Edits to a minibinder against a Flavobacterium LEA-2 domain protein

The target was the late embryogenesis abundant protein LEA-2 subgroup domain-containing protein from Flavobacterium.

Target sequence: MEGKTILAWLGGAAVVSTLFAFKKKNEFSKVIENMTMDLRNLRNLRLRDFGTPQARVLLDLDIAFHNPTKFDMTIYSAGLITVKQIQLLYKGVLIGNALPKGEGENKFELPAYSNYVIEGITVQLSLVNVVQQFLTGGLDTNVNNYQIHTVVDALGKSWIVKQ

Starting binder sequence: DDDDDDDESEEERRRRLAEEHKLFDQLAIKLLKKIFADNGGITIDVDGDVDVDDDFDEDDFLRLLPRLKAADDQ

Modelled complex:
């Protein structure tokens, strides 16, 4: 078969591959748009480098993610998703941000109708915001008063998943 | 024209801000210990020694907060 047949076959394969990528992009988008988060725990307050310009206050979170859809977000799609930022809020007020992790920590599988728990996500608290929140409305350790916003970069687009 | 009165050098400004952040950090750590230690459910680990004077004035903290918040937002 001559080069015309090979090029037609390659063109057909490219179309099929492109349609498969669009299908997976659509399924992935539906998972991200409908995914929910639940803050399970706050742990291990750590005060570091006190007395220096690098003073930090760190808090660990345990977060459960739930996929309520029939679509899988599996290991072969994990390289297409990056958790860019996790924000911690108290009664709607931003009090901290998660520290970035290495690329290996970004792998993320969430099969249809499943939960995935990530434990030990480290958040750096904004001392100014924490103090201001305490002075104006109080602050406690009740996880039901906290919210998680996650910024996910995927498919050339940024998504915000809110609790 | 010398009617510009507050001629703070860059080094003096950096030193003043560092001292203000230190006071703010001390108050914030004391507050965080009160919130988390009083609730009893969360361990607190402090790296290094902190000598927080029990007499420090919370009014100084309230005076500092707007300046530190403005700097933090930049």
């Amino acid at each position: 078969m001559e080069g015309k047949t090979i090029l037609a076959w390659l063109g057909g394969a490219a179309v099929v591959s492109t349609l498969f990528a669009f299908k997976k992009k659509n399924e992935f988008s539906k998972v991200i748009e409908n995914m929910t988060m639940d803050l399970r725990n706050l742990r291990n307050l750590r005060l570091r480098d006190f007395g220096t310009p690098q003073a930090r206050v760190l808090l660990d979170l345990d977060i459960a993610f739930h996929n309520p859809t029939k679509f899988d977000m599996t290991i072969y799609s994990a390289g297409l998703i990056t958790v860019k930022q996790i924000q911690l809020l108290y009664k709607g007020v931003l009090i901290g941000n998660a520290l970035p992790k290495g690329e290996g920590e970004n792998k993320f599988e969430l099969p249809a109708y499943s939960n995935y728990v990530i434990e030990g996500i480290t958040v750096q608290l904004s001392l100014v915001n924490v103090v201001q929140q305490f002075l104006t409305g109080g602050l406690d350790t009740n996880v039901n008063n906290y919210q998680i916003h996650t910024v996910v970069d995927a498919l050339g687009k940024s998504w915000i998943v809110k609790q | 024209d010398d009617d510009d009165d507050d001629d703070e050098s860059e080094e003096e400004r950096r030193r003043r801000l560092a001292e203000e952040h230190k006071l703010f950090d001390q108050l914030a750590i004391k507050l965080l210990k009160k919130i988390f230690a009083d609730n009893g459910g969360i361990t607190i680990d402090v790296d290094g020694d902190v000598d927080v004077d029990d007499d420090f004035d919370e009014d100084d903290f309230l005076r500092l907060l707007p300046r530190l918040k403005a700097a933090d937002d930049q």

All structures and binding effects described here were predicted by computation, and none was measured in the laboratory.

Mutant 1. A28L, L32Q and K69I together weakened the modelled interaction, so the starting sequence remained the working design. In the binder's first helix, A28 had rested against target L127 and L32 against target V57, while K69 in the second helix had hydrogen-bonded to target Q132. The mutant could not be placed reliably. Crowding at 28, a polar group at 32 or the loss of the donor at 69 could each have contributed.

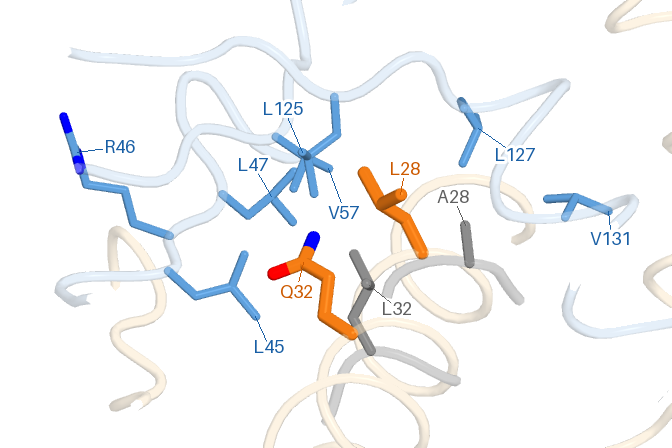
Binder edits L32Q and A28L near target L47, V57 and L127, with old side chains in gray, new ones in orange and target residues in blue. Only one of the repeated predictions is pictured each time, with dashes for its possible hydrogen bonds; only those that persist from model to model count as bonds in the text.

Mutant 2. With F36L, F61K and K69R, the modelled interaction was weaker, and the edits were dropped. Binder F36, in the first helix, had lain against target L45 and T141, and binder F61, in the second, against target V131. No dependable binding geometry emerged. Arginine can still donate hydrogen bonds, so the removal of the aromatic rings seemed the likelier cause.

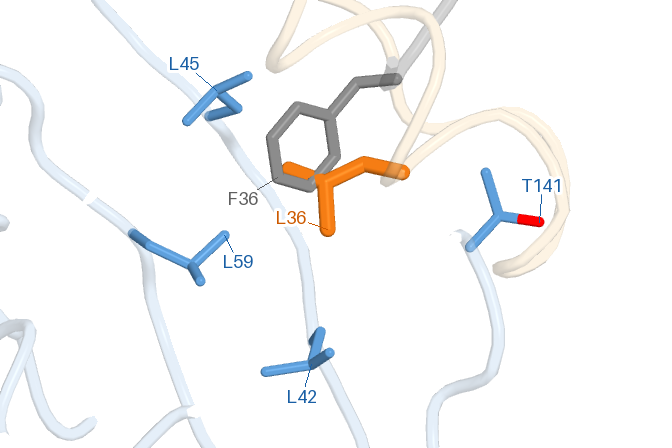
Binder edit F36L with target L42, L45, L59 and T141.

Mutant 3. K22F and Q26V left the modelled interaction about the same and were not kept. In the first helix, the new phenylalanine reached target F50 and G51, where lysine had made no stable contact, and valine met target F50 as glutamine had. Other contacts shifted, with binder L31 losing target V131, so gains and losses may have cancelled.

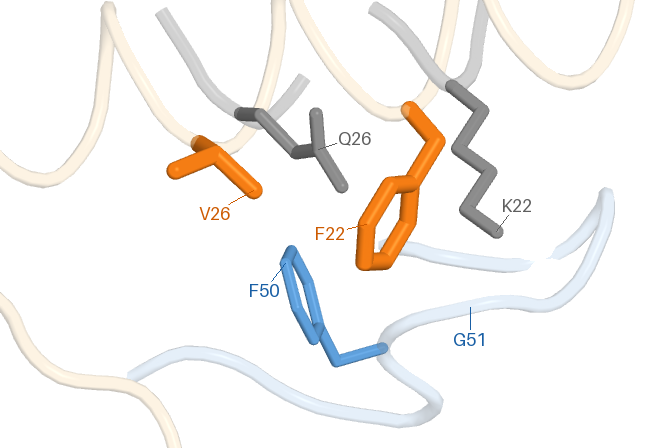
Binder edits K22F and Q26V with target F50 and G51.

Mutant 4. The pair L31D and F36Y gave a weaker modelled interaction and was discarded. Binder L31, in the first helix, had contacted target V131 and F134, a nonpolar surface poorly suited to a carboxylate. Tyrosine also added a hydroxyl to the ring that had met target L45. The mutant's placement was too uncertain to separate these possibilities.

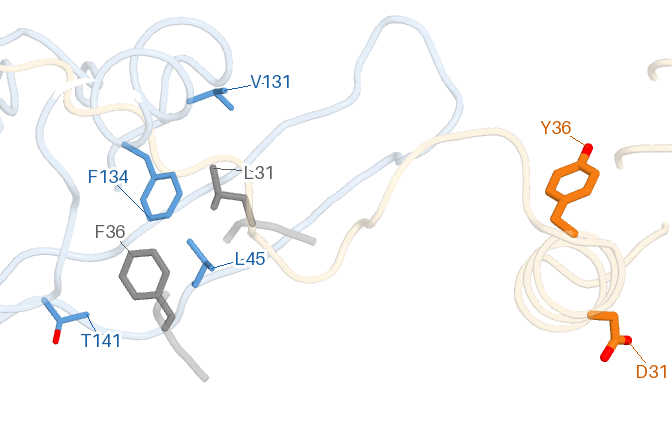
Binder edits F36Y and L31D, laid onto the earlier design's pose, with target L45, V131, F134 and T141.

Mutant 5. K22R, D25S and L31M strengthened the modelled interaction, and this mutant became the working design. All three lay in the first helix. Binder S25 stayed against target F50, as aspartate had, and added a hydrogen bond to the backbone of target G51. Binder M31 retained target V131 and F134, while R22 only grazed target G51. The new bond was a plausible source of the gain, although no edit was tested alone.

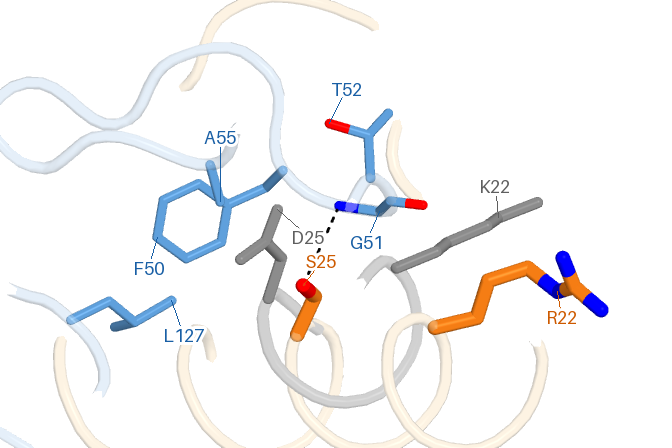
Binder edits D25S and K22R with target F50, G51, T52, A55 and L127.

Mutant 6. I29A made the modelled interaction stronger and was carried forward. Isoleucine, in the first helix, had touched target L47 and F50, whereas alanine touched only F50. Nearby, binder L32 moved from target L45 to V57. The smaller side chain may have let the helix settle more comfortably, and alanine also favors helical structure.

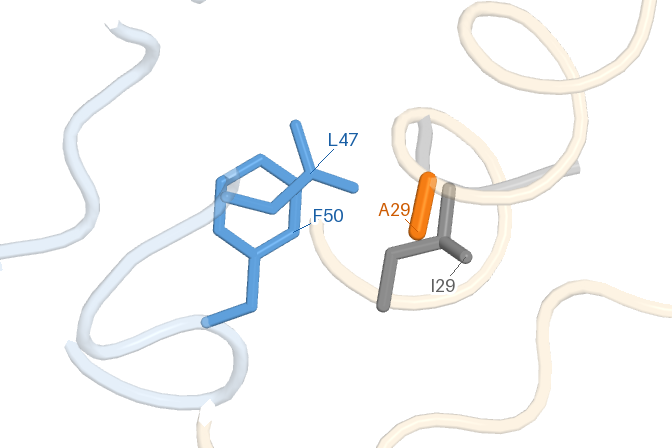
Binder edit I29A with target L47 and F50.

Mutant 7. Combining F24E, I42V and E58H made the modelled interaction much weaker, and none was retained. Binder F24, in the first helix, had covered target L127 and V131. Loop residue I42 had met target L42, R43 and T141, and second-helix E58 had met target F134 and L135. The mutant had no reliable bound position. A charge replacing F24 on a hydrophobic patch was the most obvious, though unproven, liability.

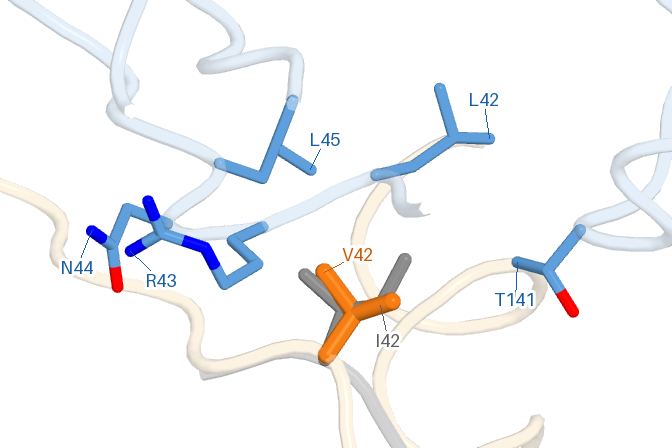
Binder edit I42V with target L42, R43, N44, L45 and T141.

Mutant 8. After F56H, F61M and L65I, the modelled interaction weakened, leaving the working design unchanged. Binder F56, in a loop, had rested on target F134, but histidine made no lasting contact. In the second helix, M61 kept target V131 and lost L135, while I65 added target V128 to its contact with Q132. Poorer coverage of target F134 and L135 probably outweighed that addition.

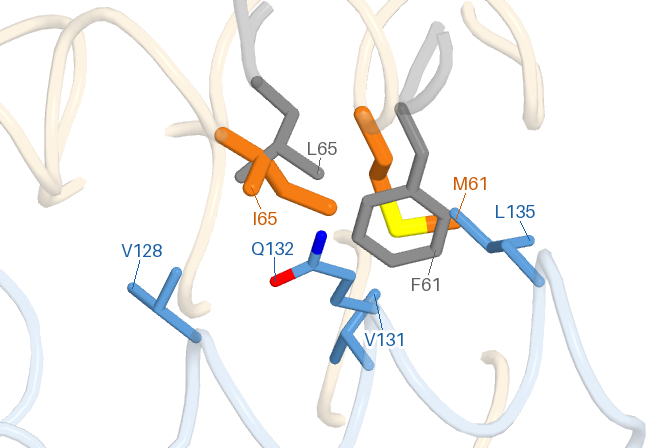
Binder edits L65I and F61M with target V128, V131, Q132 and L135.

Mutant 9. S25N alone weakened the modelled interaction and was set aside. Asparagine still lay against target F50, but the hydrogen bond to the target G51 backbone disappeared, as did the contact between binder H21 and target P53. Serine's short hydroxyl side chain appeared to fit this target loop better than a longer amide.

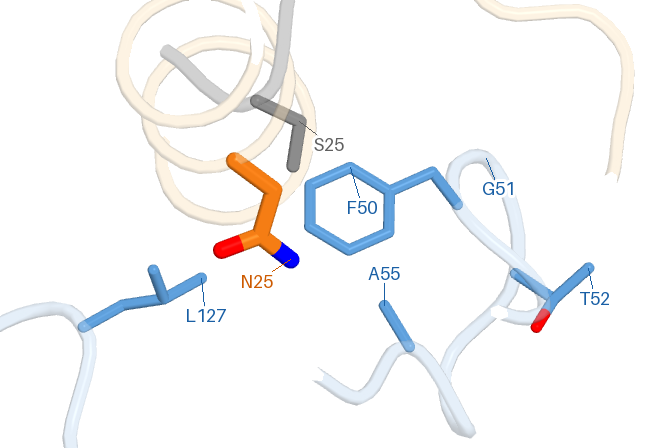
Binder edit S25N with target F50, G51, T52, A55 and L127.

Mutant 10. D5E, H21Y and S25N produced a weaker modelled interaction and were not adopted. Binder position 5 made no stable target contact with either acid. Further along the first helix, Y21 lost histidine's contact with target P53. Binder N25 extended to target A55 and L127 but again lacked the bond to G51, consistent with mutant 9.

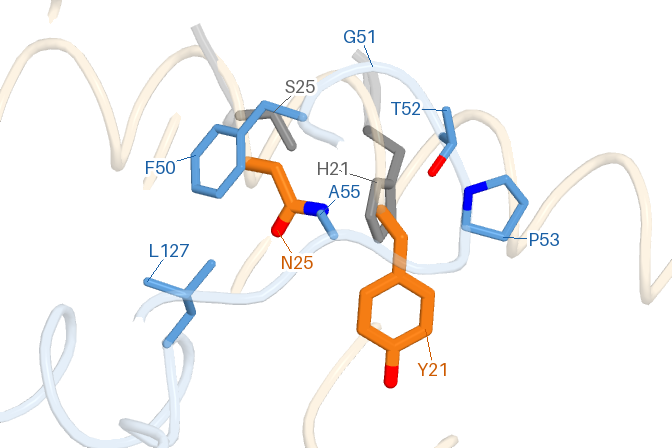
Binder edits S25N and H21Y with target F50, G51, T52, P53, A55 and L127.

Mutant 11. The single edit F56R left the modelled interaction much weaker and was rejected. Arginine did not maintain the loop's contact with target F134, and binder E58 lost that residue too. Binder I42 and I44 also parted from target L42 and L47, respectively. The phenylalanine may therefore have helped to position the binder beyond its own contact.

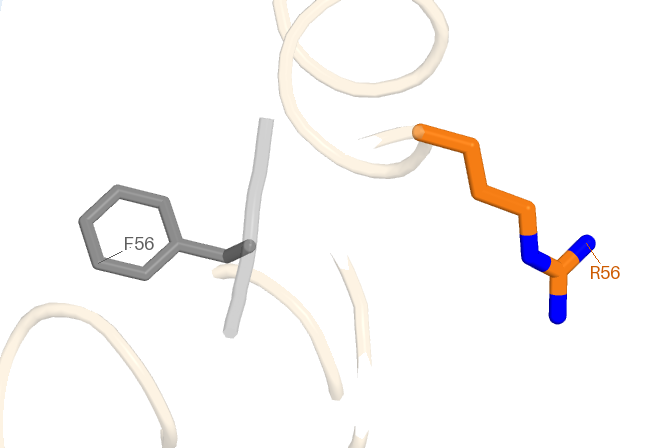
Binder edit F56R, with the old binder laid onto the new pose and no target residue close enough to be drawn.

Mutant 12. With H21R and F56M, the modelled interaction weakened greatly, and neither edit was kept. Binder R21 contacted target P53, as histidine had. Binder M56 did not stay on target F134, and E58 again lost it. Together with mutants 8 and 11, this suggested that position 56 needed the phenyl ring, with even a flexible nonpolar chain an inadequate substitute.

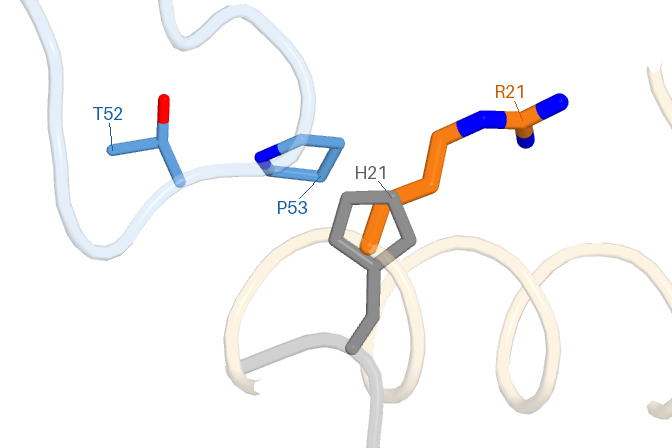
Binder edit H21R with target T52 and P53.

Mutant 13. H21Y, S25N and M31L gave a much weaker modelled interaction and were discarded. Binder Y21 again had no stable partner, and N25 bonded to the backbone of target T52 instead of G51. Binder L31 kept target F134 but lost V131. The drop exceeded that of mutant 10, hinting that methionine suited position 31 better in this setting, although leucine had reached both residues in the starting design.

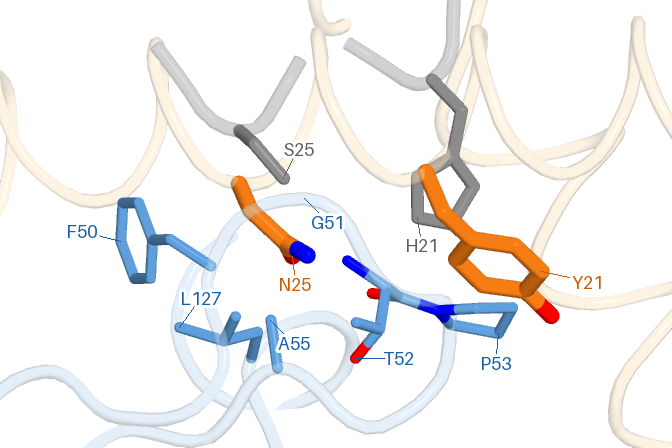
Binder edits S25N and H21Y with target F50, G51, T52, P53, A55 and L127.

Mutant 14. L65A and K69F, both in the second helix, weakened the modelled interaction and were dropped. Binder A65 gave up leucine's contact with target Q132 and merely brushed L135. Binder F69 spread over target V128, V131 and Q132 but could not replace lysine's hydrogen bond to Q132. The added nonpolar contact apparently did not repay these losses.

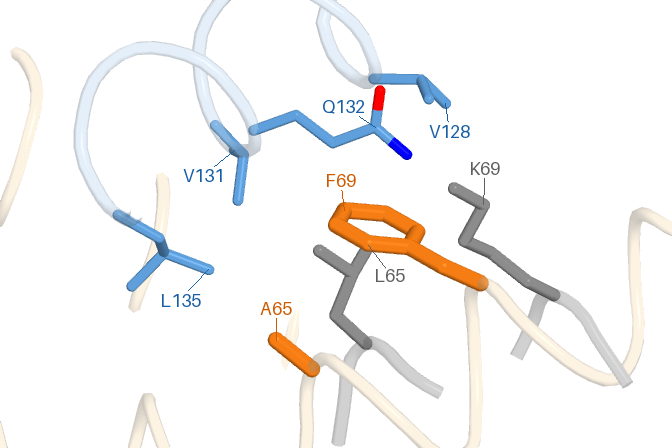
Binder edits K69F and L65A with target V128, V131, Q132 and L135.

Mutant 15. H21Q made essentially no difference to the modelled interaction, so histidine stayed. Histidine had rested against target P53, which glutamine only skimmed. That contact at the edge of the interface evidently contributed little by itself.

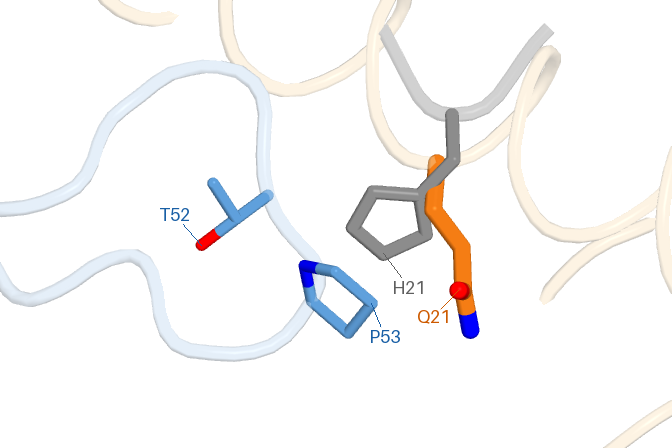
Binder edit H21Q with target T52 and P53.

Mutant 16. The modelled interaction became weaker with A29S, which was not retained. Both residues touched target F50, so the contacts did not explain the result. A hydroxyl beside the aromatic ring, or serine's lower helix propensity, might have been responsible.

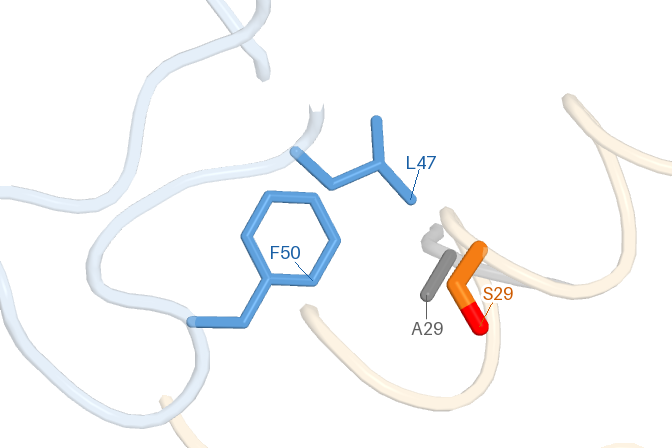
Binder edit A29S with target L47 and F50.

Mutant 17. H21Y and L62R strengthened the modelled interaction, and both entered the working design. Binder Y21 kept target P53, reached A55 and L127, and hydrogen-bonded to the A55 backbone. In the second helix, R62 lay against target L135, which leucine had scarcely reached. Tyrosine had found no partner in mutants 10 and 13, where binder N25 occupied target A55 and L127, so it may have needed the room left by S25. The contributions of the two edits were not separated.

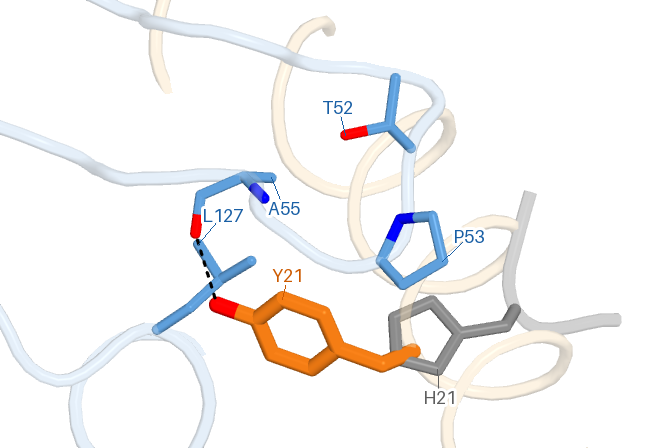
Binder edit H21Y with target T52, P53, A55 and L127.

Mutant 18. A28F and A29I made the modelled interaction far weaker and were not kept. Binder F28 extended beyond target L127 to F50, V57, V130 and V131, and I29 regained target L47. However, binder Y21 lost target A55 and L127, along with its hydrogen bond. The added bulk probably shifted the first helix, in keeping with the preference for alanine suggested by mutants 1 and 6.

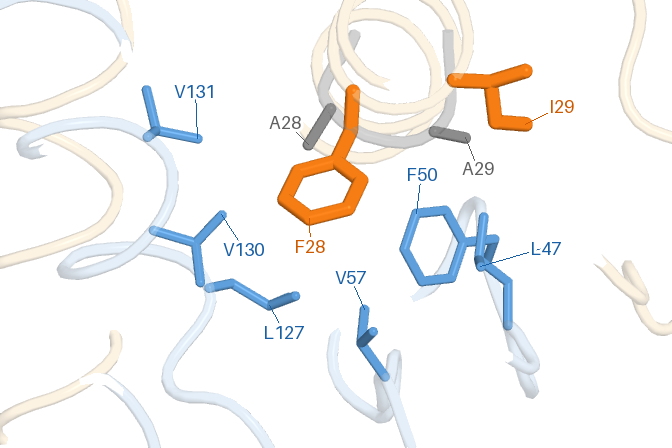
Binder edits A28F and A29I with target L47, F50, V57, L127, V130 and V131.

The best design overall was mutant 17, which carried H21Y, K22R, D25S, I29A, L31M and L62R. Its modelled interaction was much stronger than that of the starting design, and its interface was predicted with confidence.

Final binder sequence: DDDDDDDESEEERRRRLAEEYRLFSQLAAKMLKKIFADNGGITIDVDGDVDVDDDFDEDDFRRLLPRLKAADDQ

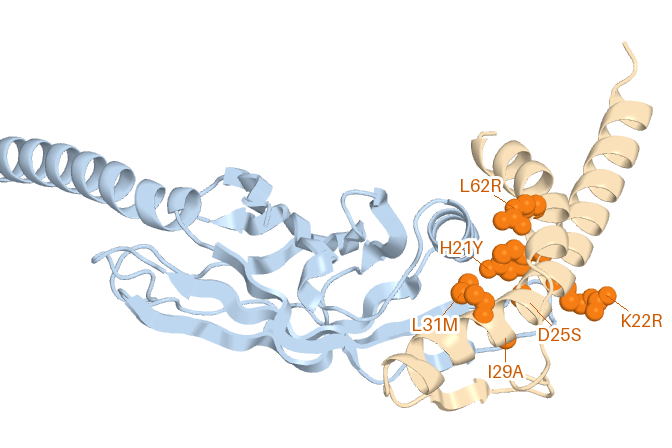
The whole final complex, with the target in pale blue, the binder in pale orange and side chains that differ from the start as orange spheres.

The predictions favored a binder that covered the target's hydrophobic helix and adjoining strands with nonpolar side chains. Binder F24, M31, I35, F56 and F61 covered the region of target L127, V128, V131, F134 and L135, while binder L32, F36 and I42 met target V57, L45 and L42, respectively. The evidence was clearest for phenylalanine at 56, since most other positions were edited only in combination or not at all. Binder residues 43 to 47 paired through their backbone with the target strand at L45 and L47, supported by a salt bridge from binder D45 to target R48. This pairing was retained in the final design, but only its flanking residues were edited.

Near target F50 and L127, the predictions favored small binder residues: alanine at 28 and 29, and serine at 25 to bond with the target G51 backbone. Alongside that serine, tyrosine at 21 could reach the target A55 backbone. In the second helix, the favored combination was L65 and K69 against target V128 and Q132, with R62 against target L135. The predictions disfavored charges at binder positions 24, 31, 56 and 61, bulk at 28 and 29, serine at 29 and asparagine at 25. Extra contact was not enough when it came at the expense of well-placed hydrogen bonds.